# Side-chain changes in a nanobody designed against a Dyadobacter monooxygenase

The binder covered a patch of the antibiotic biosynthesis monooxygenase from Dyadobacter where a helix led through a short loop into a β-strand. This surface offered small and branched hydrophobic side chains, scattered charges and backbone groups available for hydrogen bonding.

Target sequence: MEPQPDNQIAFISKYLIPAASKAPFLERQQIAAAFIRKLDGLISSHAYERVTETGDTEYITIATWVSEESVGNAREAVNAENQRTGFNRAEMLQKLNIKMEPGLFREDRG

Starting binder, a nanobody (VHH) of 121 residues: QVQLVESGGGLVQAGGSLRLSCAASGFDFEDNMMGWYRQAPGKQRELVAAIMRSGKPHYADFVKGRFTISRGNAKNTVYLQMNSLSVEDTAVYYCATNVFPPGSIDARLYWGQGTQVTVSS

Residues were numbered sequentially along each chain rather than by an antibody scheme, and CDR1 to CDR3 denote the binder's variable loops. All structures and outcomes came from computational predictions of the complexes, not from measurement. Each mutant was made from the best design so far and compared with it.

## 1. Binder position 98

The predicted affinity of the asparagine 98 to leucine mutant came out behind that of the starting design. In CDR3, Asn98 had hydrogen-bonded to the backbone of target Leu42 and Ile43. A leucine side chain cannot make such bonds, which may explain why the mutant could not be placed confidently on the target.

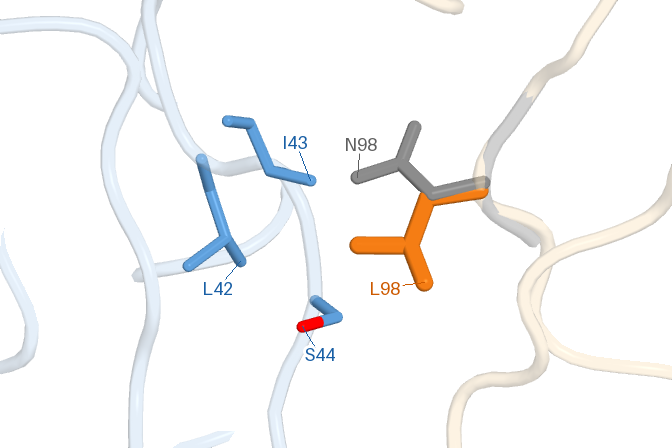
Asparagine 98 to leucine, overlaid on the earlier pose, with the old side chain gray, the new one orange and target Leu42, Ile43 and Ser44 blue. Only one of the repeated predictions is pictured each time, with dashes for its possible hydrogen bonds; the description keeps to bonds found in a majority of the models.

## 2. Binder positions 50 and 53

With alanine 50 changed to serine and arginine 53 to phenylalanine, the binder was expected to bind less avidly than the starting design. In CDR2, Ala50 had only grazed target Val66, whereas Arg53 had rested against target Lys38 and hydrogen-bonded to its backbone. No reliable pose emerged, and the effects of the two changes could not be separated.

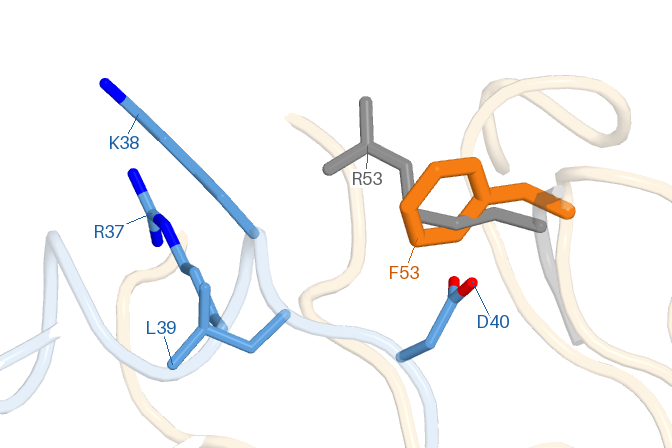
Arginine 53 to phenylalanine, overlaid on the earlier pose beside target Arg37 through Asp40.

## 3. Binder position 105

Changing isoleucine 105 to valine left the modelled hold on the target neither tighter nor looser. The shorter CDR3 residue no longer reached target Ala47, but still touched target Gln30 and Ala33 and kept its backbone hydrogen bond to target Ser45. The extra carbon appeared dispensable, and the starting design was retained.

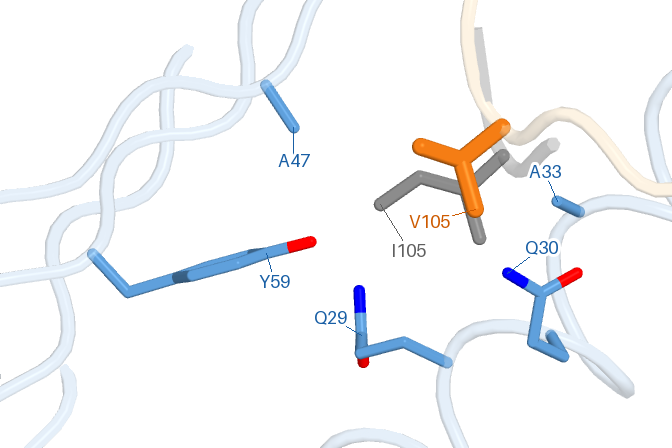
Isoleucine 105 to valine near target Gln30, Ala33 and Ala47.

## 4. Binder positions 58 and 105

Histidine 58 to phenylalanine, together with isoleucine 105 to aspartate, rendered the binder less potent in predicted binding. His58 in CDR2 had contacted target Val66 and hydrogen-bonded to its backbone, while Ile105 had lain against the target helix. The mutant's placement was uncertain. A charge beside target Ala33 and Ala47 was plausibly costly, although neither change was tested alone.

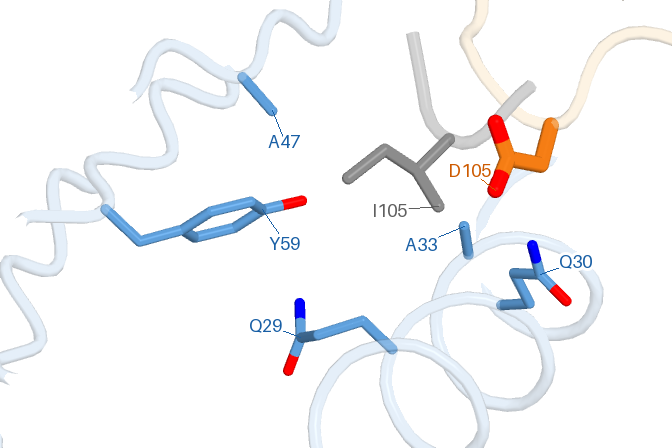
Isoleucine 105 to aspartate near target Gln30, Ala33 and Ala47.

## 5. Binder position 98

Asparagine 98 to glutamate amounted to a predicted loss for binding. The asparagine amide could donate hydrogen bonds to the backbone of target Leu42 and Ile43, whereas the longer, negatively charged glutamate could only accept them. That mismatch may have been why no dependable pose was found.

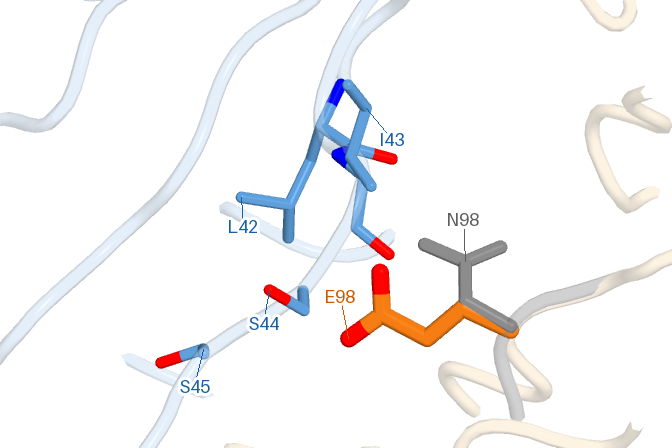
Asparagine 98 to glutamate, overlaid on the earlier pose beside target Leu42 through Ser45.

## 6. Binder positions 58 and 103

The mutant combining histidine 58 to arginine with glycine 103 to asparagine trailed the starting design in computed affinity. His58 had met target Val66, and the backbone of Gly103 in CDR3 had hydrogen-bonded to target Gln30. Arginine added length and charge, and replacing glycine may have restricted the loop, but the pose was too uncertain to implicate either.

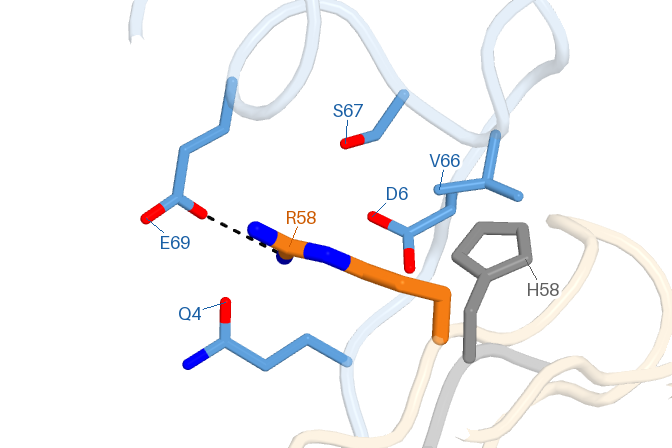
Histidine 58 to arginine near target Val66, Ser67 and Glu69.

## 7. Binder position 109

The binder carrying leucine 109 to tryptophan was predicted to bind less avidly than the starting design. Leu109 in CDR3 had leaned on target Ile43, as had binder Met33 and Asn98. The mutant lacked a well-defined binding mode, perhaps because the large indole ring did not fit this shared space.

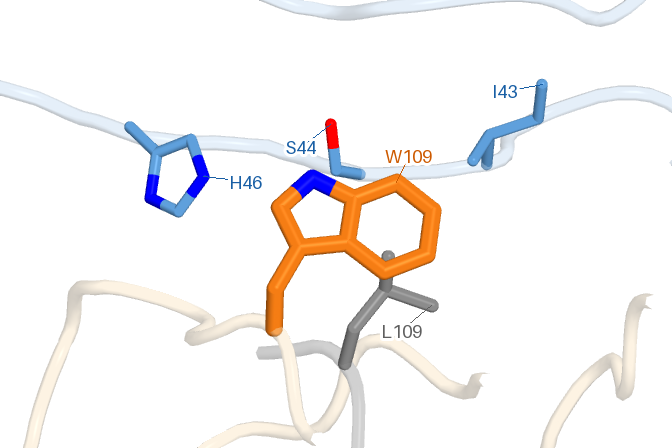
Leucine 109 to tryptophan near target Ile43, Ser44 and His46.

## 8. Binder position 100

Changing phenylalanine 100 to alanine tightened the predicted hold on the target. The CDR3 phenyl ring had touched target Arg37 and Leu42, and alanine reached only Arg37. Nearby, binder Asp106 gained contact with target Ser45, while binder Ile105 lost its backbone hydrogen bond to that residue. Removing the ring may have let the loop settle more comfortably, though the contacts alone did not explain the gain. The change was carried forward.

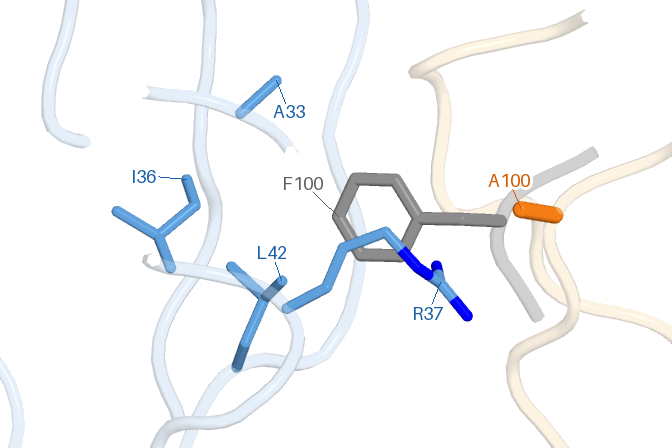
Phenylalanine 100 to alanine near target Arg37 and Leu42.

## 9. Binder positions 106 and 109

Aspartate 106 to asparagine, paired with leucine 109 to tyrosine, made predicted binding far weaker than in the best design so far. Asp106 in CDR3 had contacted target Ser45 and His46 and hydrogen-bonded to the backbone of target Ala47, while Leu109 had covered target Ile43. No trustworthy pose resulted. The aromatic residue at 109 recalled mutant 7, but its share of the loss was unresolved.

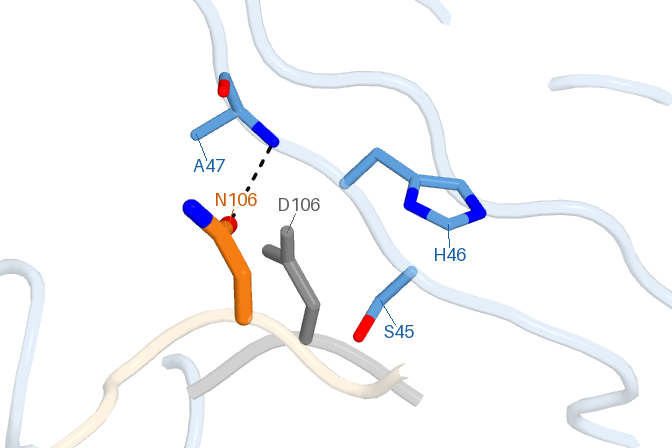
Aspartate 106 to asparagine near target Ser45, His46 and Ala47.

## 10. Binder positions 98 and 106

Asparagine 98 to phenylalanine with aspartate 106 to asparagine represented a large loss for modelled binding. Both original side chains had hydrogen-bonded to the target backbone, Asn98 at Leu42 and Ile43 and Asp106 at Ala47. The mutant could not be positioned reliably. Losing the amide at 98 probably contributed, given mutants 1 and 5.

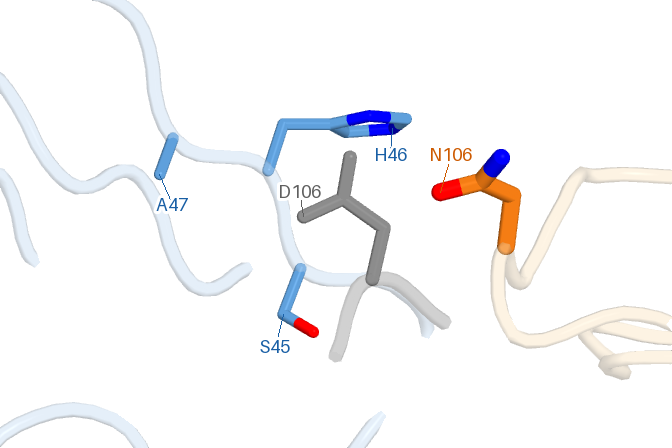
Aspartate 106 to asparagine, overlaid on the earlier pose beside target Ser45, His46 and Ala47.

## 11. Binder position 58

The histidine 58 to tyrosine mutant came out about even with the best design so far in predicted affinity. Tyrosine still lay against target Val66 but lacked the hydrogen bond to its backbone, and binder Met52 also lost touch with Val66. That bond therefore seemed nonessential. The change was not kept.

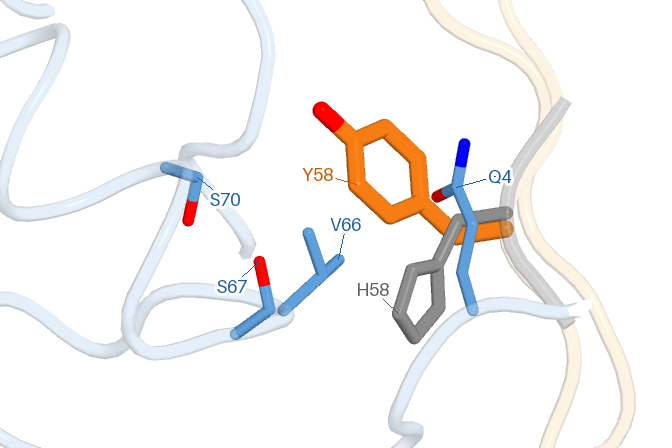
Histidine 58 to tyrosine near target Val66, Ser67 and Ser70.

## 12. Binder position 54

With serine 54 changed to alanine, the binder was expected to bind less avidly than the best design so far. Ser54 in CDR2 had hydrogen-bonded to Asp40 in the target loop, which alanine scarcely reached. Because only a hydroxyl group was removed, the lost bond was the likely cause.

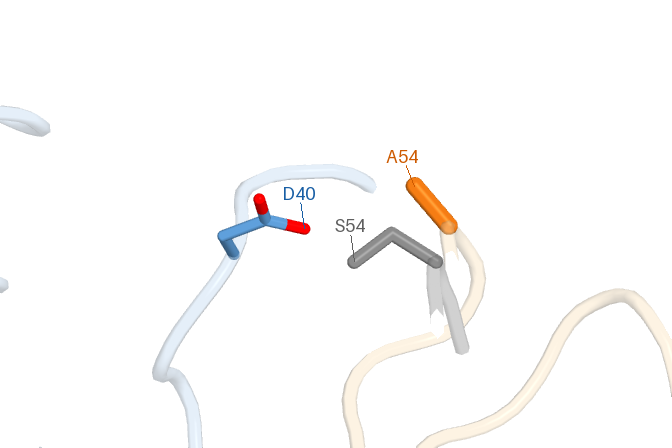
Serine 54 to alanine beside target Asp40.

## 13. Binder position 106

Changing aspartate 106 to tyrosine gave a tighter computed hold on the target. Tyrosine gave up the hydrogen bond to the backbone of target Ala47, but its ring spread across target Ala33, Ser45, His46 and Ala47, and it hydrogen-bonded to target Tyr59. Binder Ala107 lost contact with target Ser44. The ring apparently filled the space between helix and strand better than a short, charged side chain. Tyr106 was carried forward alongside Ala100.

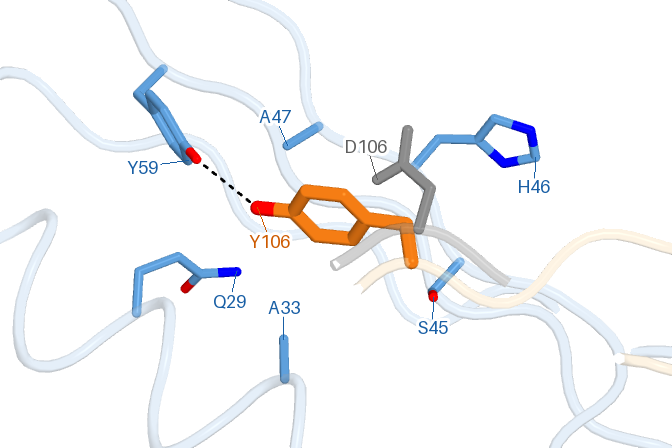
Aspartate 106 to tyrosine among target Ala33, Ser45, His46, Ala47 and Tyr59.

## 14. Binder positions 105 and 107

Isoleucine 105 to valine, combined with alanine 107 to leucine, rendered the binder more potent in predicted binding. Val105 added target Ala34 to the existing contacts with Gln30 and Ala33. Leu107 preserved the backbone hydrogen bonding to target Ser45 and extended to target Arg37 and Leu42.

Elsewhere in CDR3, Asn98 gained a hydrogen bond to the backbone of target Ile43, the Ser104 backbone bonded to target Arg37, and Ala100 lost contact with that arginine. The benefit may have come from the loop adjusting as a whole, and neither change could be credited alone. Both were carried forward.

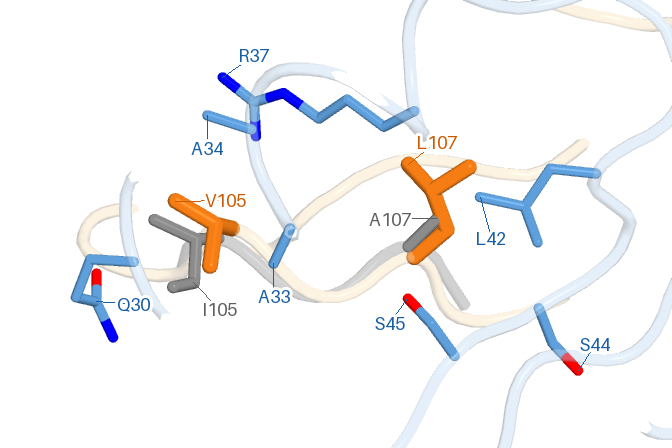
Alanine 107 to leucine and isoleucine 105 to valine near target Ala33, Ala34, Arg37, Leu42 and Ser45.

## 15. Binder positions 98 and 107

Asparagine 98 to arginine with leucine 107 to phenylalanine was, by prediction, a large loss for binding. Arg98 hydrogen-bonded to the target backbone at Arg37 and Leu42 instead of Leu42 and Ile43. Phe107 additionally touched target Ile43 and Ser44 but kept only part of the hydrogen bonding to target Ser45. Binder framework residues Gln44 and Arg45 lost contacts with target Arg109, and binder Arg53 no longer rested on target Lys38. The bulkier pair may have displaced the binder despite the added local contacts.

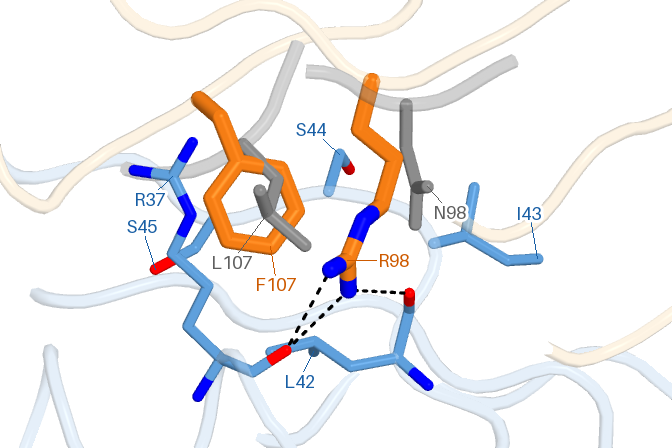
Leucine 107 to phenylalanine and asparagine 98 to arginine near target Arg37 and Leu42 through Ser45.

## 16. Binder position 105

The modelled affinity of the valine 105 to tyrosine mutant fell behind that of the best design so far. Both residues touched target Gln30, Ala33 and Ala34, so the contacts offered no explanation. A compact aliphatic side chain may simply have suited this helix face better.

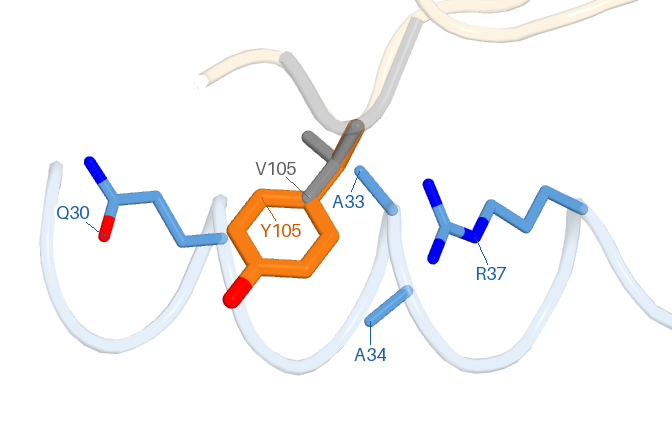
Valine 105 to tyrosine near target Gln30, Ala33 and Ala34.

## 17. Binder positions 58 and 107

The binder carrying histidine 58 to tyrosine and leucine 107 to alanine was predicted to bind about as avidly as the best design so far. Tyr58 stayed against target Val66. Ala107 kept the backbone bonds to target Ser45 but withdrew from target Arg37 and Leu42, while binder Ala100 regained contact with Arg37, possibly compensating. Binder Met33 lost contact with target Ile43, binder Asn98 lost a hydrogen bond to that residue's backbone, and binder Met52 parted from target Val66. Neither change was kept.

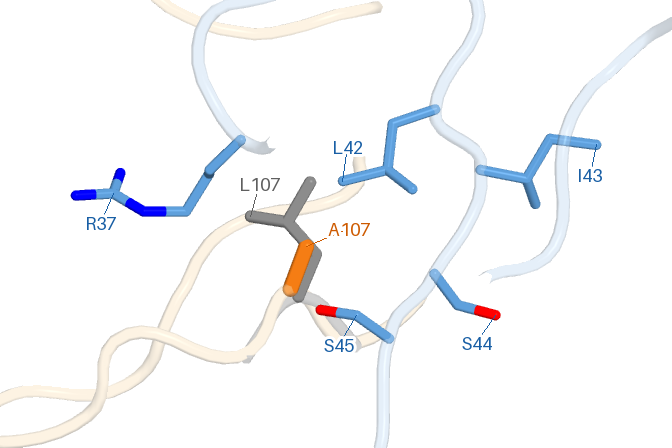
Leucine 107 to alanine near target Arg37, Leu42 and Ser45.

## 18. Binder position 52

Changing methionine 52 to tryptophan made little difference to the predicted hold on the target. The larger CDR2 residue retained contact with target Asp40, Gly41 and Val66, reached target Leu42 and Ile43, and hydrogen-bonded to the Leu42 backbone. Binder Arg108 also met target His46. However, binder Gln44 and Arg45 lost contacts with target Arg109, and binder Arg53 lost its bond to the backbone of target Lys38. Gains and losses seemed to cancel, and methionine was retained.

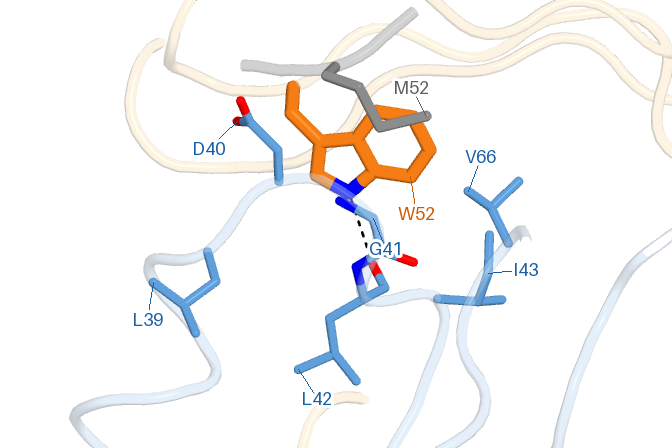
Methionine 52 to tryptophan near target Leu39 through Ile43 and Val66.

## 19. Binder position 52

Methionine 52 to leucine left the binder neither more nor less potent in computed binding. Leucine covered the same target residues, Asp40, Gly41 and Val66, suggesting that a similar hydrophobic side chain sufficed. Binder Gln44 and Arg53 gained backbone hydrogen bonds to target Arg109 and Asp40, respectively, and binder Arg108 touched target His46, while binder Met33 left target Ile43. The change was not kept.

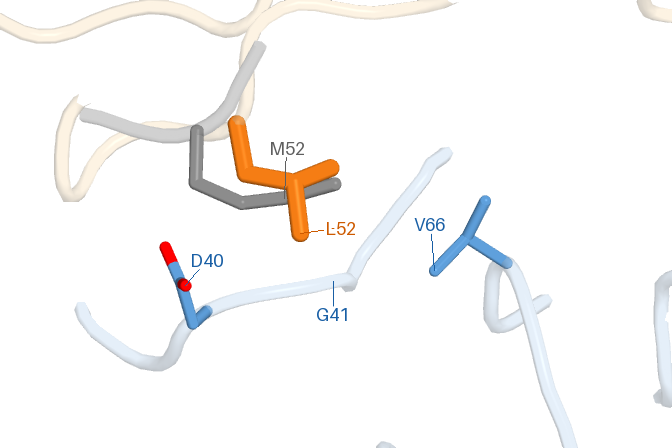
Methionine 52 to leucine near target Asp40, Gly41 and Val66.

## The best design and what the predictions favored

Mutant 14 was the best design overall. It carried phenylalanine 100 to alanine, isoleucine 105 to valine, aspartate 106 to tyrosine and alanine 107 to leucine, all in CDR3. Its interface was modelled confidently, and its predicted binding far exceeded that of the starting design.

Final sequence: QVQLVESGGGLVQAGGSLRLSCAASGFDFEDNMMGWYRQAPGKQRELVAAIMRSGKPHYADFVKGRFTISRGNAKNTVYLQMNSLSVEDTAVYYCATNVAPPGSVYLRLYWGQGTQVTVSS

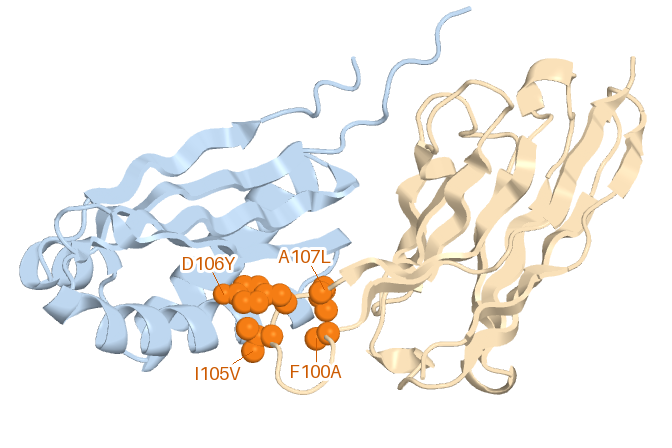
The whole final complex, with the target pale blue, the binder pale orange and the side chains that differ from the start as orange spheres.

The predictions favored a CDR3 that hydrogen-bonded to the target backbone while fitting closely against the helix. Binder Asn98 engaged target Leu42 and Ile43, and the binder backbone at 107 paired with target Ser45. Around these anchors, the preferred binder residues were a small alanine at 100, a compact valine or isoleucine at 105, a tyrosine at 106 bridging helix and strand, and a leucine at 109 over target Ile43.

In CDR2, the predictions favored the Ser54 hydroxyl facing target Asp40. Other binder positions were more permissive: 52 accepted methionine, leucine or tryptophan, 58 accepted histidine or tyrosine, and 107 accepted leucine or, alongside Tyr58, alanine.

The changes to avoid, according to the predictions, were replacing Asn98, removing the hydroxyl at 54 and placing large aromatic rings at 100, 105 or 109. Aspartate at 105 and phenylalanine at 107 were also suspect, though each was seen only with another change. Added bulk was favored where it appeared to fill available space, as at 106, but extra contacts alone did not ensure better predicted binding.